Mutating an antibody Fv against an Acropora COX assembly protein

The starting design is an antibody Fv that has no well-defined seat on its target, a mitochondrial COX assembly protein from Acropora. Every structure and binding effect here is computed, not measured.

Target sequence: MAAGKIDDLSEAERDAIISKLMNQEAKMICDPLVKAFLKCSQDRSFSLVWACRKEHRSMKDCIEGYHRRTDFNMWKQEYLRSINSKHAKPDYDLFKK

Starting design: VH: QVHLVQSGAEVKKPGASVKVSCKASGYIFTDHFDHWVRQAPGQRLEWMGWIFPDFGLIRYSQKFQDRVTITRDTSASTAYMELSSLRSEDTAVYYCALQQASESLYVGYIWGQGTMVTVSS VL: DIVMTQSPDSLAVSLGERATINCKSSQNLLDSDFNKNSLAWYQQKPGQPPKLLFYWASNRASGVPDRFSGSGSGTDFTLTISSLQAEDVAVYYCHQQFSAPETFGGGTKVEIK

Backbone model:
Amino acid sequence: MAAGKIDDLSEAERDAIISKLMNQEAKMICDPLVKAFLKCSQDRSFSLVWACRKEHRSMKDCIEGYHRRTDFNMWKQEYLRSINSKHAKPDYDLFKK
Amino acid sequence: QVHLVQSGAEVKKPGASVKVSCKASGYIFTDHFDHWVRQAPGQRLEWMGWIFPDFGLIRYSQKFQDRVTITRDTSASTAYMELSSLRSEDTAVYYCALQQASESLYVGYIWGQGTMVTVSS
Amino acid sequence: DIVMTQSPDSLAVSLGERATINCKSSQNLLDSDFNKNSLAWYQQKPGQPPKLLFYWASNRASGVPDRFSGSGSGTDFTLTISSLQAEDVAVYYCHQQFSAPETFGGGTKVEIK
Repeated sequence: MAAGKIDDLSEAERDAIISKLMNQEAKMICDPLVKAFLKCSQDRSFSLVWACRKEHRSMKDCIEGYHRRTDFNMWKQEYLRSINSKHAKPDYDLFKK
Repeated sequence: QVHLVQSGAEVKKPGASVKVSCKASGYIFTDHFDHWVRQAPGQRLEWMGWIFPDFGLIRYSQKFQDRVTITRDTSASTAYMELSSLRSEDTAVYYCALQQASESLYVGYIWGQGTMVTVSS
Repeated sequence: DIVMTQSPDSLAVSLGERATINCKSSQNLLDSDFNKNSLAWYQQKPGQPPKLLFYWASNRASGVPDRFSGSGSGTDFTLTISSLQAEDVAVYYCHQQFSAPETFGGGTKVEIK
């Protein structure tokens, strides 16, 4: 999201968008596990619950682990700082607990 | 013990869209499917698709894939089905159904009460 | 798509007599992950949502009377009501979850003769 658009939002709307972005980052950090689950589930219907249970748990543990070790308010502040600095990329590892 | 409550009946004109909601209450395992099934008057049940929460994994019937959108608001325990470009043949009762499919529970559907959608000019 | 064919389309049976409903799938429904047939039976009365009777072909859902039984495997499945009661008047559907799209049979209307 462009910095100008996020500034036009209420605090709650902004936090909802930033929360979605944080979750997208968690999925990128956990990308190999997300891809393993999606591959396992690809041609399955109901059976994916059992057949892909290990892949599902591994992906979920990775994503939930990211959220447990990463403070939302610090992540938010780093994200907002990064979009105001055209040459800086966020360093979300700074928020590891 | 799970109970599904759907939004009320709707009357729509051809070309419009409809969005039906399905709110779940009671105990729900995290591993479950939210299904949508419709039944036109005097016709068989017709599966439209499912969403597997937590990850947005979605499967649509090819028949509806271009017109149906299934979503879920996990914080509200509510699933939604939106059908666009409505035609008279879309007149049907639309059901949501939950299928709890954890390793310990492999059972069929728990159905909502149904939502009548009528498409007429 | 897996075609589910029920027979008969309608069935009139005297109270206390046996009602037999057949369902044939166009493909084998044996799920190799569960080693079970991905076939369910539903009962539907007018103005009501369907009610689950059996899953995995023969597993009885909670609250389903003993007079109902589900059997069959592969492509041929049967729902039997050993002694028809007045409350059993309904339309019965078979349902496959082996592959998407999930499909239902055309239904069998059971009436009292």

Numbering runs sequentially along each chain, not by an antibody scheme. Binder residues are marked VH or VL; unmarked residues belong to the target. Each variant is made from, and compared with, the best design so far, called the reference.

Variant 1. VL Phe34, in CDR-L1, has no dependable contacts to begin with. Is VL Phe34→Tyr predicted to undermine the reference? Result: No, it keeps pace. The added hydroxyl leaves the pose uncertain, and the reference stays.

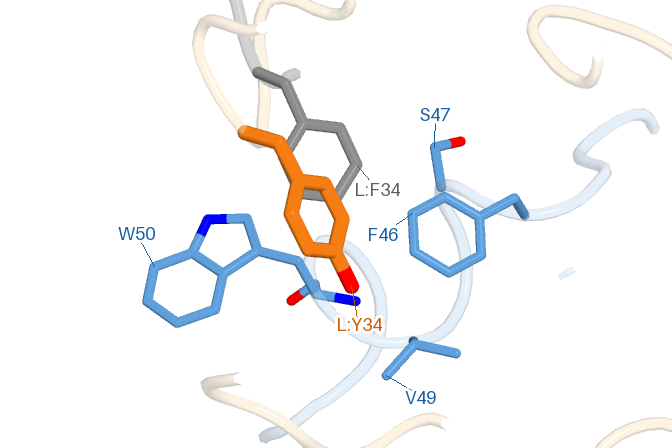
VL Phe34→Tyr with target Phe46, Ser47, Val49 and Trp50; in all close-ups the old side chain is gray, the new one orange and the target blue. Throughout, dashed lines are the polar contacts of just the one model drawn; some don't hold up in repeat predictions, and the text doesn't count them.

Variant 2. Neither VL Asp31 (CDR-L1) nor VL Trp56 (CDR-L2) has a settled partner. Is VL Asp31→Arg with VL Trp56→Met predicted to be affinity-enhancing, affinity-reducing or affinity-neutral? Result: Affinity-neutral. Reversing a charge and removing an aromatic ring still yields no reliable pose, so neither mutation is kept.

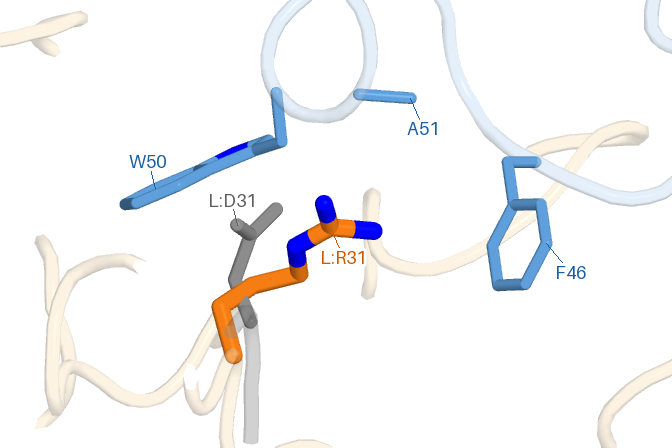
VL Asp31→Arg with target Phe46, Trp50 and Ala51, the old binder overlaid on the new pose.

Variant 3. VL Asp31 still lacks a defined contact. Is VL Asp31→Leu harmful or helpful to the modelled complex? Result: Helpful, and this becomes the reference. A pose emerges with the leucine against Ser47. A nonpolar side chain is probably easier to bury here than aspartate or arginine, which must shed tightly held water.

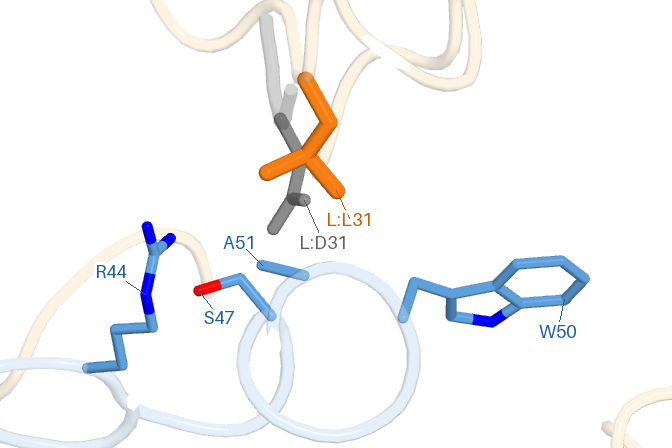
VL Asp31→Leu with target Arg44, Ser47, Trp50 and Ala51, the old binder overlaid on the new pose.

Variant 4. VL Phe34 now rests against Trp50 and Arg53. In CDR-L3, VL Gln97 touches Phe46 and forms backbone hydrogen bonds with Phe46 and Ser47, while VL Glu102 hydrogen-bonds to Ser45. Does combining VL Phe34→His, VL Gln97→Leu and VL Glu102→Asp raise, lower or preserve predicted binding? Result: It lowers it sharply, and the reference stays. The pose becomes unreliable again. The shorter aspartate may not reach Ser45, and leucine may unsettle the loop's backbone pairing, but the three effects cannot be separated.

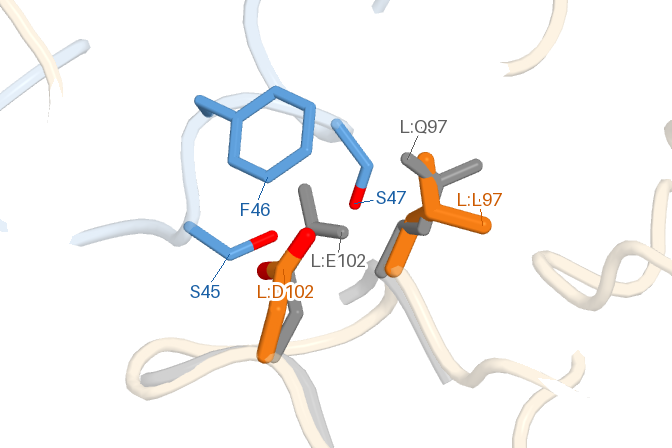
VL Gln97→Leu and VL Glu102→Asp with target Ser45, Phe46 and Ser47.

Variant 5. VH Gln99, in CDR-H3, lies against Phe46. How would you describe the impact of VH Gln99→Leu on predicted binding? Result: Negative, most likely, so glutamine stays. Leucine looks a natural partner for a phenyl ring, yet the pose loses its definition. Perhaps the amide helps hold the binder's loops in shape.

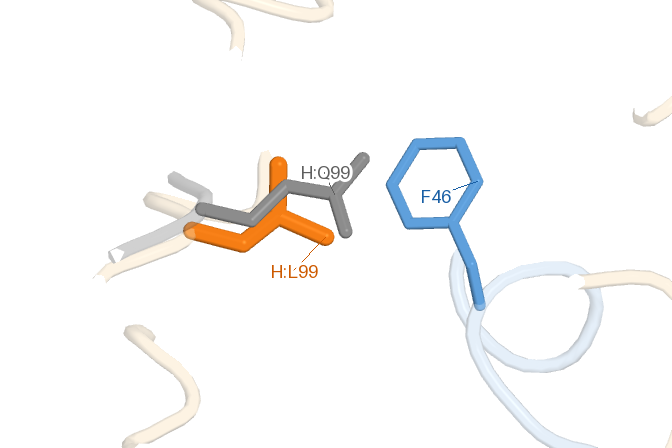
VH Gln99→Leu with target Phe46.

Variant 6. VL Phe34 touches Trp50 and Arg53. In CDR-L3, the backbone of VL Phe98 hydrogen-bonds to Ser45 and Ser47, and that of VL Ala100 to Asp43. Do VL Phe34→His, VL Phe98→Tyr and VL Ala100→Ile undermine the reference's predicted binding? Result: No, they build on it, and all three are carried forward.

The histidine stays against Trp50 and hydrogen-bonds to its backbone. Both CDR-L3 positions keep their backbone bonds, and the isoleucine adds contact with Asp43, Arg44 and Ser45. Elsewhere, VH Phe55 gains a backbone hydrogen bond to Lys27 and VH Arg59 loses its bond to Ser41. Extra packing around an intact backbone pairing plausibly helps, though no single mutation can claim the gain.

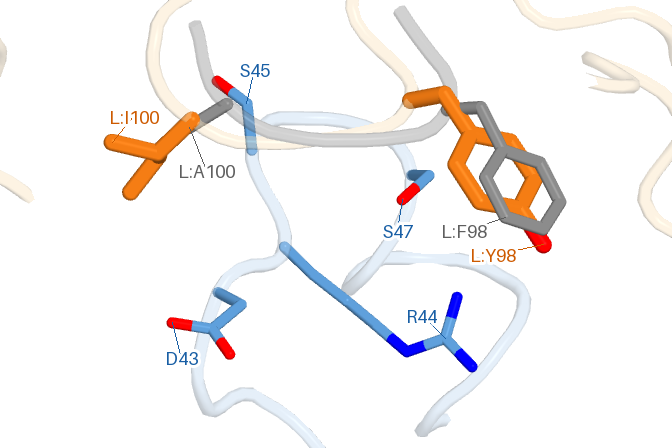
VL Ala100→Ile and VL Phe98→Tyr with target Asp43, Arg44, Ser45 and Ser47.

Variant 7. VL Leu31 meets Ser47, and VL Tyr98 bonds through its backbone to Ser45 and Ser47. Which category do the predictions give VL Leu31→Tyr with VL Tyr98→Gln: enhancing, reducing or neutral? Result: Affinity-neutral; neither is kept. The new tyrosine reaches Trp50 and Ala51, but VL His34's hydrogen bond and VL Lys36's contact with Trp50 disappear, as does VH Phe55's contact with Leu38. Glutamine retains the backbone bonds, suggesting that VL position 98 needs no ring.

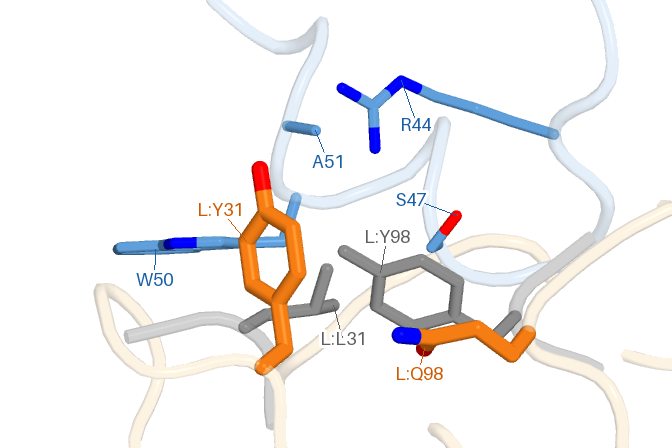
VL Tyr98→Gln and VL Leu31→Tyr with target Arg44, Ser47, Trp50 and Ala51.

Variant 8. VH Arg59 (CDR-H2) grazes Ser41, VH Glu103 (CDR-H3) grazes Arg53, and VL Ser99 (CDR-L3) skims Asp43 through Ser45. Are VH Arg59→Glu, VH Glu103→Ile and VL Ser99→Gly together predicted to harm or help the complex? Result: They are very harmful and are dropped.

The isoleucine meets Phe46, Val49 and Trp50, and VL Asp33 reaches Trp50, but the new glutamate finds no lasting partner and glycine makes only faint contact. VL His34's hydrogen bond goes, along with the contacts of VL Lys36 with Trp50 and VH Ala101 with Val49. Charge reversal or a floppier CDR-L3 could outweigh the added packing.

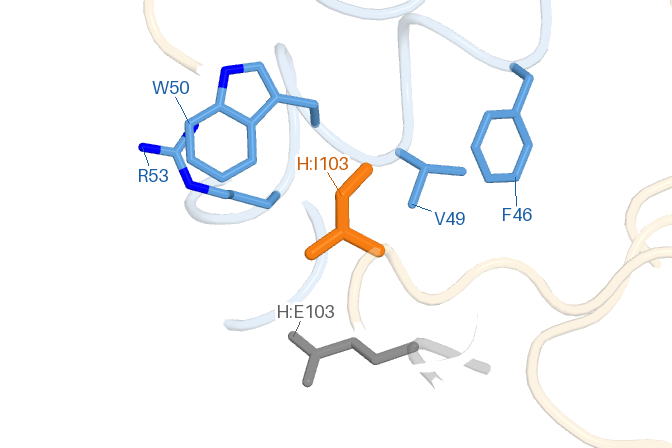
VH Glu103→Ile with target Phe46, Val49, Trp50 and Arg53.

Variant 9. VH Phe55, in CDR-H2, lies against Lys27, Val34, Leu38, Met59 and Ile63, with a backbone hydrogen bond to Lys27. Does VH Phe55→Ala raise, lower or preserve modelled binding? Result: It preserves it, and the reference stays. Alanine settles against Phe37 and His56 instead, while VH Ala101 loses Val49. The ring's many contacts apparently add little net benefit.

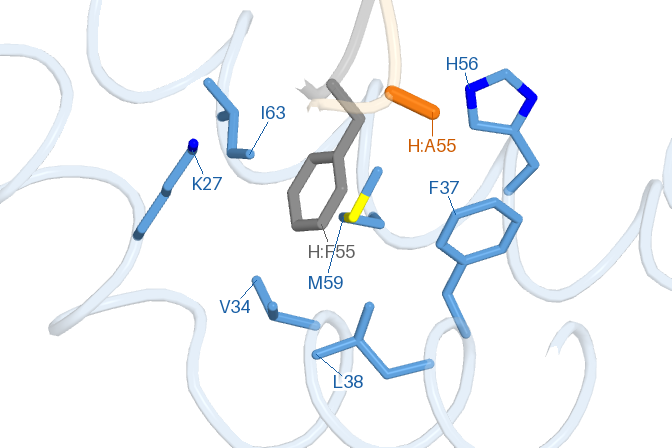
VH Phe55→Ala with target Lys27, Val34, Phe37, Leu38, His56, Met59 and Ile63.

Variant 10. VH Phe55 has those same contacts, VH Glu103 brushes Arg53, and VL Lys36 (CDR-L1) leans on Trp50. What impact is expected from VH Phe55→Tyr, VH Glu103→Thr and VL Lys36→Leu? Result: Negligible, most likely; none is kept. Tyrosine retains the Lys27 bond and lies along His56, Met59, Lys60 and Ile63. Threonine meets Val49 and Trp50, leucine keeps the Trp50 contact, and VH Ala101 loses Val49. These look like even trades.

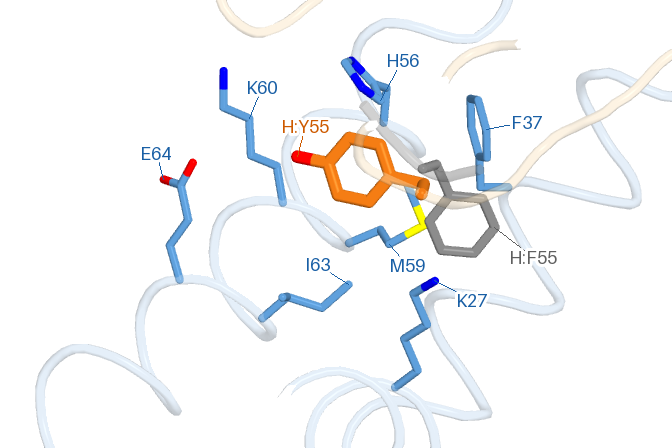
VH Phe55→Tyr with target Lys27, Phe37, His56, Met59, Lys60, Ile63 and Glu64.

Variant 11. VH Phe52 (CDR-H2) touches His56, while VL Ser38 (CDR-L1) hardly reaches Ser47. Are VH Phe52→Tyr and VL Ser38→Phe predicted to undermine the reference? Result: No, they build on it, and both are adopted.

The new phenylalanine sits against Phe46, Ser47 and Trp50, and VL Leu31 shifts from Ser47 to Trp50 and Ala51. The tyrosine only brushes Phe37, Leu48 and His56. Filling space beside two target aromatics may outweigh the loss of VH Asp31's salt bridge to Lys60 and VH Ala101's contact with Val49, although neither mutation is tested alone.

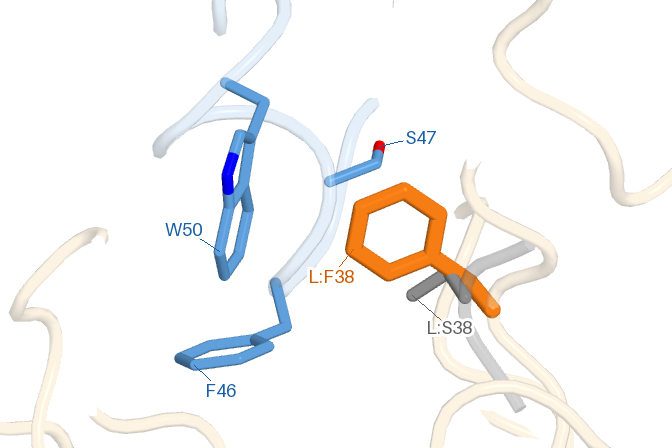
VL Ser38→Phe with target Phe46, Ser47 and Trp50.

Variant 12. VH Arg59 lightly touches Leu38, Ser41 and Gln42. Is VH Arg59→Leu expected to enhance affinity, reduce it or leave it alone? Result: Affinity-reducing, so arginine stays. Leucine merely grazes Arg44, and VH Phe33 loses Leu48, though VL His34's bond to Trp50 is recovered. Such faint contacts explain little, but both replacements tried here appear in poorer variants, so arginine's length or positive charge may matter.

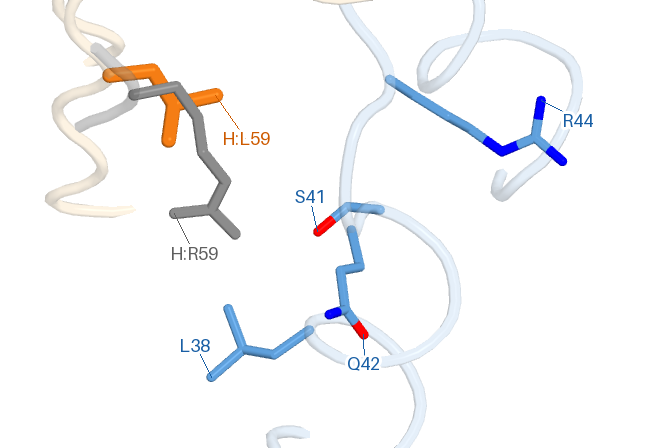
VH Arg59→Leu with target Leu38, Ser41, Gln42 and Arg44.

Variant 13. In CDR-H3, VH Gln100 skims Phe46 and VH Tyr106 rests on it; VL Ser99 brushes Asp43 through Ser45. Do VH Gln100→Ala, VH Tyr106→Leu and VL Ser99→Glu harm or help the modelled complex? Result: Neither; they are roughly neutral and are not kept. Alanine and glutamate make the same slight contacts as before, while leucine loses hold of Phe46. These side chains seem peripheral.

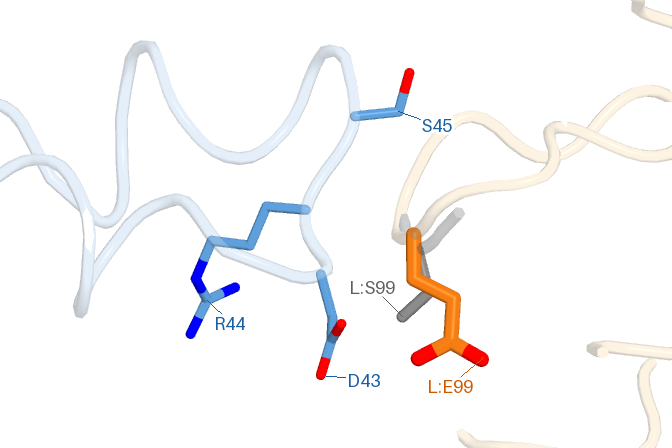
VL Ser99→Glu with target Asp43, Arg44 and Ser45.

Variant 14. VH Asp54 (CDR-H2) forms a salt bridge with Lys60, VL Leu31 touches Trp50 and Ala51, and VL Ser99 skims Asp43 through Ser45. Do VH Asp54→His, VL Leu31→Trp and VL Ser99→Ala raise, lower or preserve predicted binding? Result: They lower it greatly and are discarded. Histidine gives up the salt bridge for a glancing contact with His56, and VH Phe33 loses Leu48. Tryptophan and alanine keep their predecessors' partners. The broken charge pair is the likeliest cause, though tryptophan's bulk could contribute.

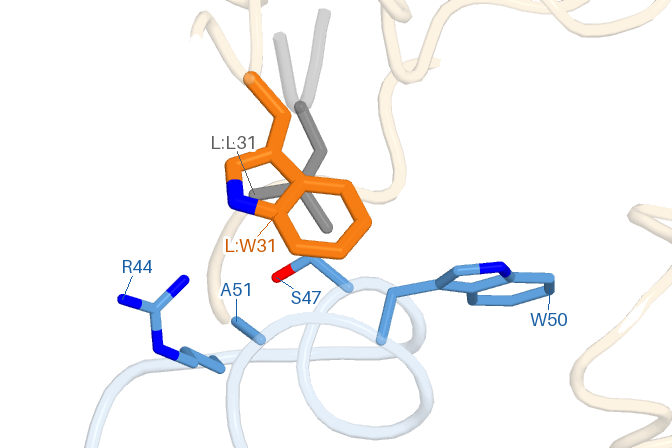
VL Leu31→Trp with target Arg44, Ser47, Trp50 and Ala51.

Variant 15. VH Ala101, in CDR-H3, only just reaches Phe46 and Val49. How would you describe the predicted impact of VH Ala101→Leu? Result: Negligible, most likely, and alanine stays. Leucine meets both residues more fully and VL His34's bond to Trp50 returns, but VH Glu103 loses its packing and salt bridge with Arg53. The gains and losses may cancel.

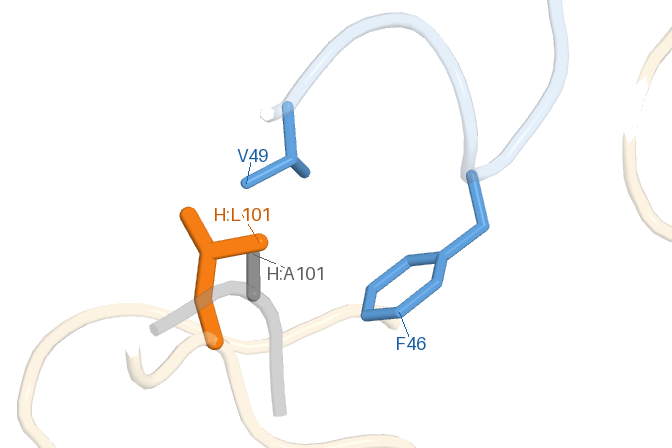
VH Ala101→Leu with target Phe46 and Val49.

Variant 16. VH Phe55 now contacts Lys27, Val34, Phe37, Leu38 and Met59. Does VH Phe55→Ala undermine this reference's predicted binding? Result: No, it builds on it and becomes the reference.

Alanine again sits against Phe37 and His56. This time VH Tyr52 closes onto Leu48 and His56, and VH Ala101 onto Val49, while VH Tyr106 leaves Phe46. The same mutation is neutral in variant 9, before VH Tyr52 and VL Phe38 arrive, so removing the ring may pay only when other residues can use the altered fit.

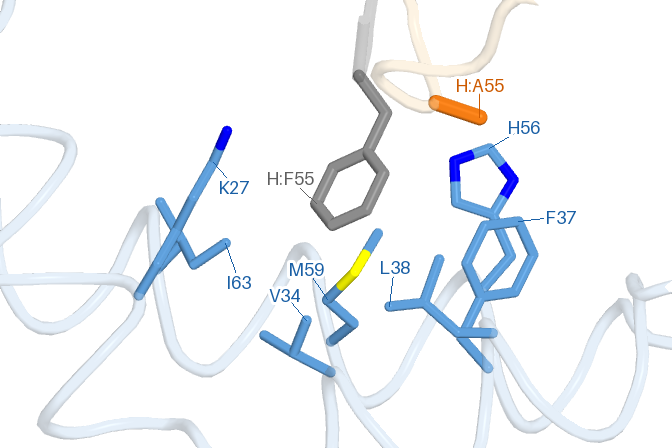
VH Phe55→Ala with target Lys27, Val34, Phe37, Leu38, His56, Met59 and Ile63.

Variant 17. VH Glu103 lies against Trp50 and Arg53 and forms a salt bridge with the latter. Is VH Glu103→Asp predicted to be affinity-enhancing, affinity-reducing or affinity-neutral? Result: Affinity-neutral, so glutamate stays. The shorter acid only brushes both residues, and VH Val107 loses Phe46, suggesting that this salt bridge is dispensable.

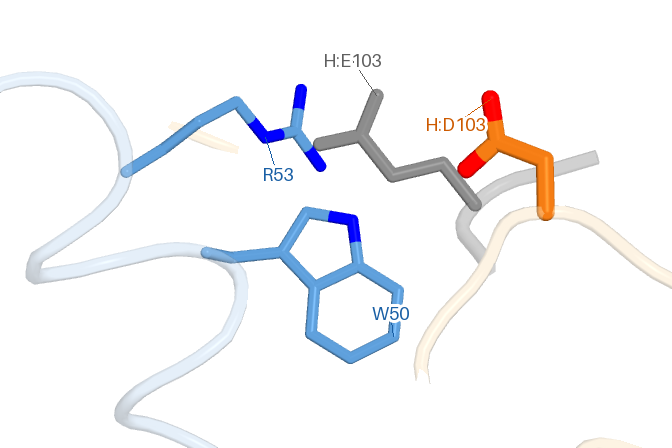
VH Glu103→Asp with target Trp50 and Arg53.

The best design overall is variant 16, predicted to bind far better than the start, with moderate confidence in its interface. It carries VH Phe52→Tyr, VH Phe55→Ala, VL Asp31→Leu, VL Phe34→His, VL Ser38→Phe, VL Phe98→Tyr and VL Ala100→Ile.

Final design: VH: QVHLVQSGAEVKKPGASVKVSCKASGYIFTDHFDHWVRQAPGQRLEWMGWIYPDAGLIRYSQKFQDRVTITRDTSASTAYMELSSLRSEDTAVYYCALQQASESLYVGYIWGQGTMVTVSS VL: DIVMTQSPDSLAVSLGERATINCKSSQNLLLSDHNKNFLAWYQQKPGQPPKLLFYWASNRASGVPDRFSGSGSGTDFTLTISSLQAEDVAVYYCHQQYSIPETFGGGTKVEIK

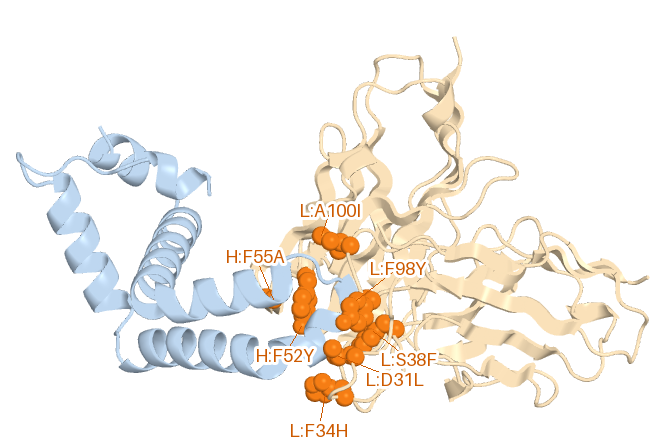
The whole final complex, with the target pale blue, the binder pale orange and the side chains that differ from the start as orange spheres.

So what does this target want? The predictions favor nonpolar and aromatic cover for the helical patch from Phe46 to Ala51. VL Leu31, VL Phe38, VL Trp56, VH Phe33 and VH Val107 supply much of it, with VL His34 adding a hydrogen bond to the Trp50 backbone.

Along Asp43 to Ser47, they favor an intact CDR-L3 backbone pairing through VL Gln97, VL Tyr98 and VL Ile100, with VL Glu102 and VH Trp50 hydrogen-bonding to Ser45. Near Phe37 and His56, they favor a small residue at VH 55 alongside VH Tyr52, and an acid at VH 54 facing Lys60.

They disfavor a charge at VL 31 and leucine in place of VH Gln99 or VH Arg59. Replacing VH Asp54, or VL Gln97 and VL Glu102, also looks risky, although that evidence comes from combined mutations. Added bulk appears useful where it fills a gap without displacing neighbouring contacts.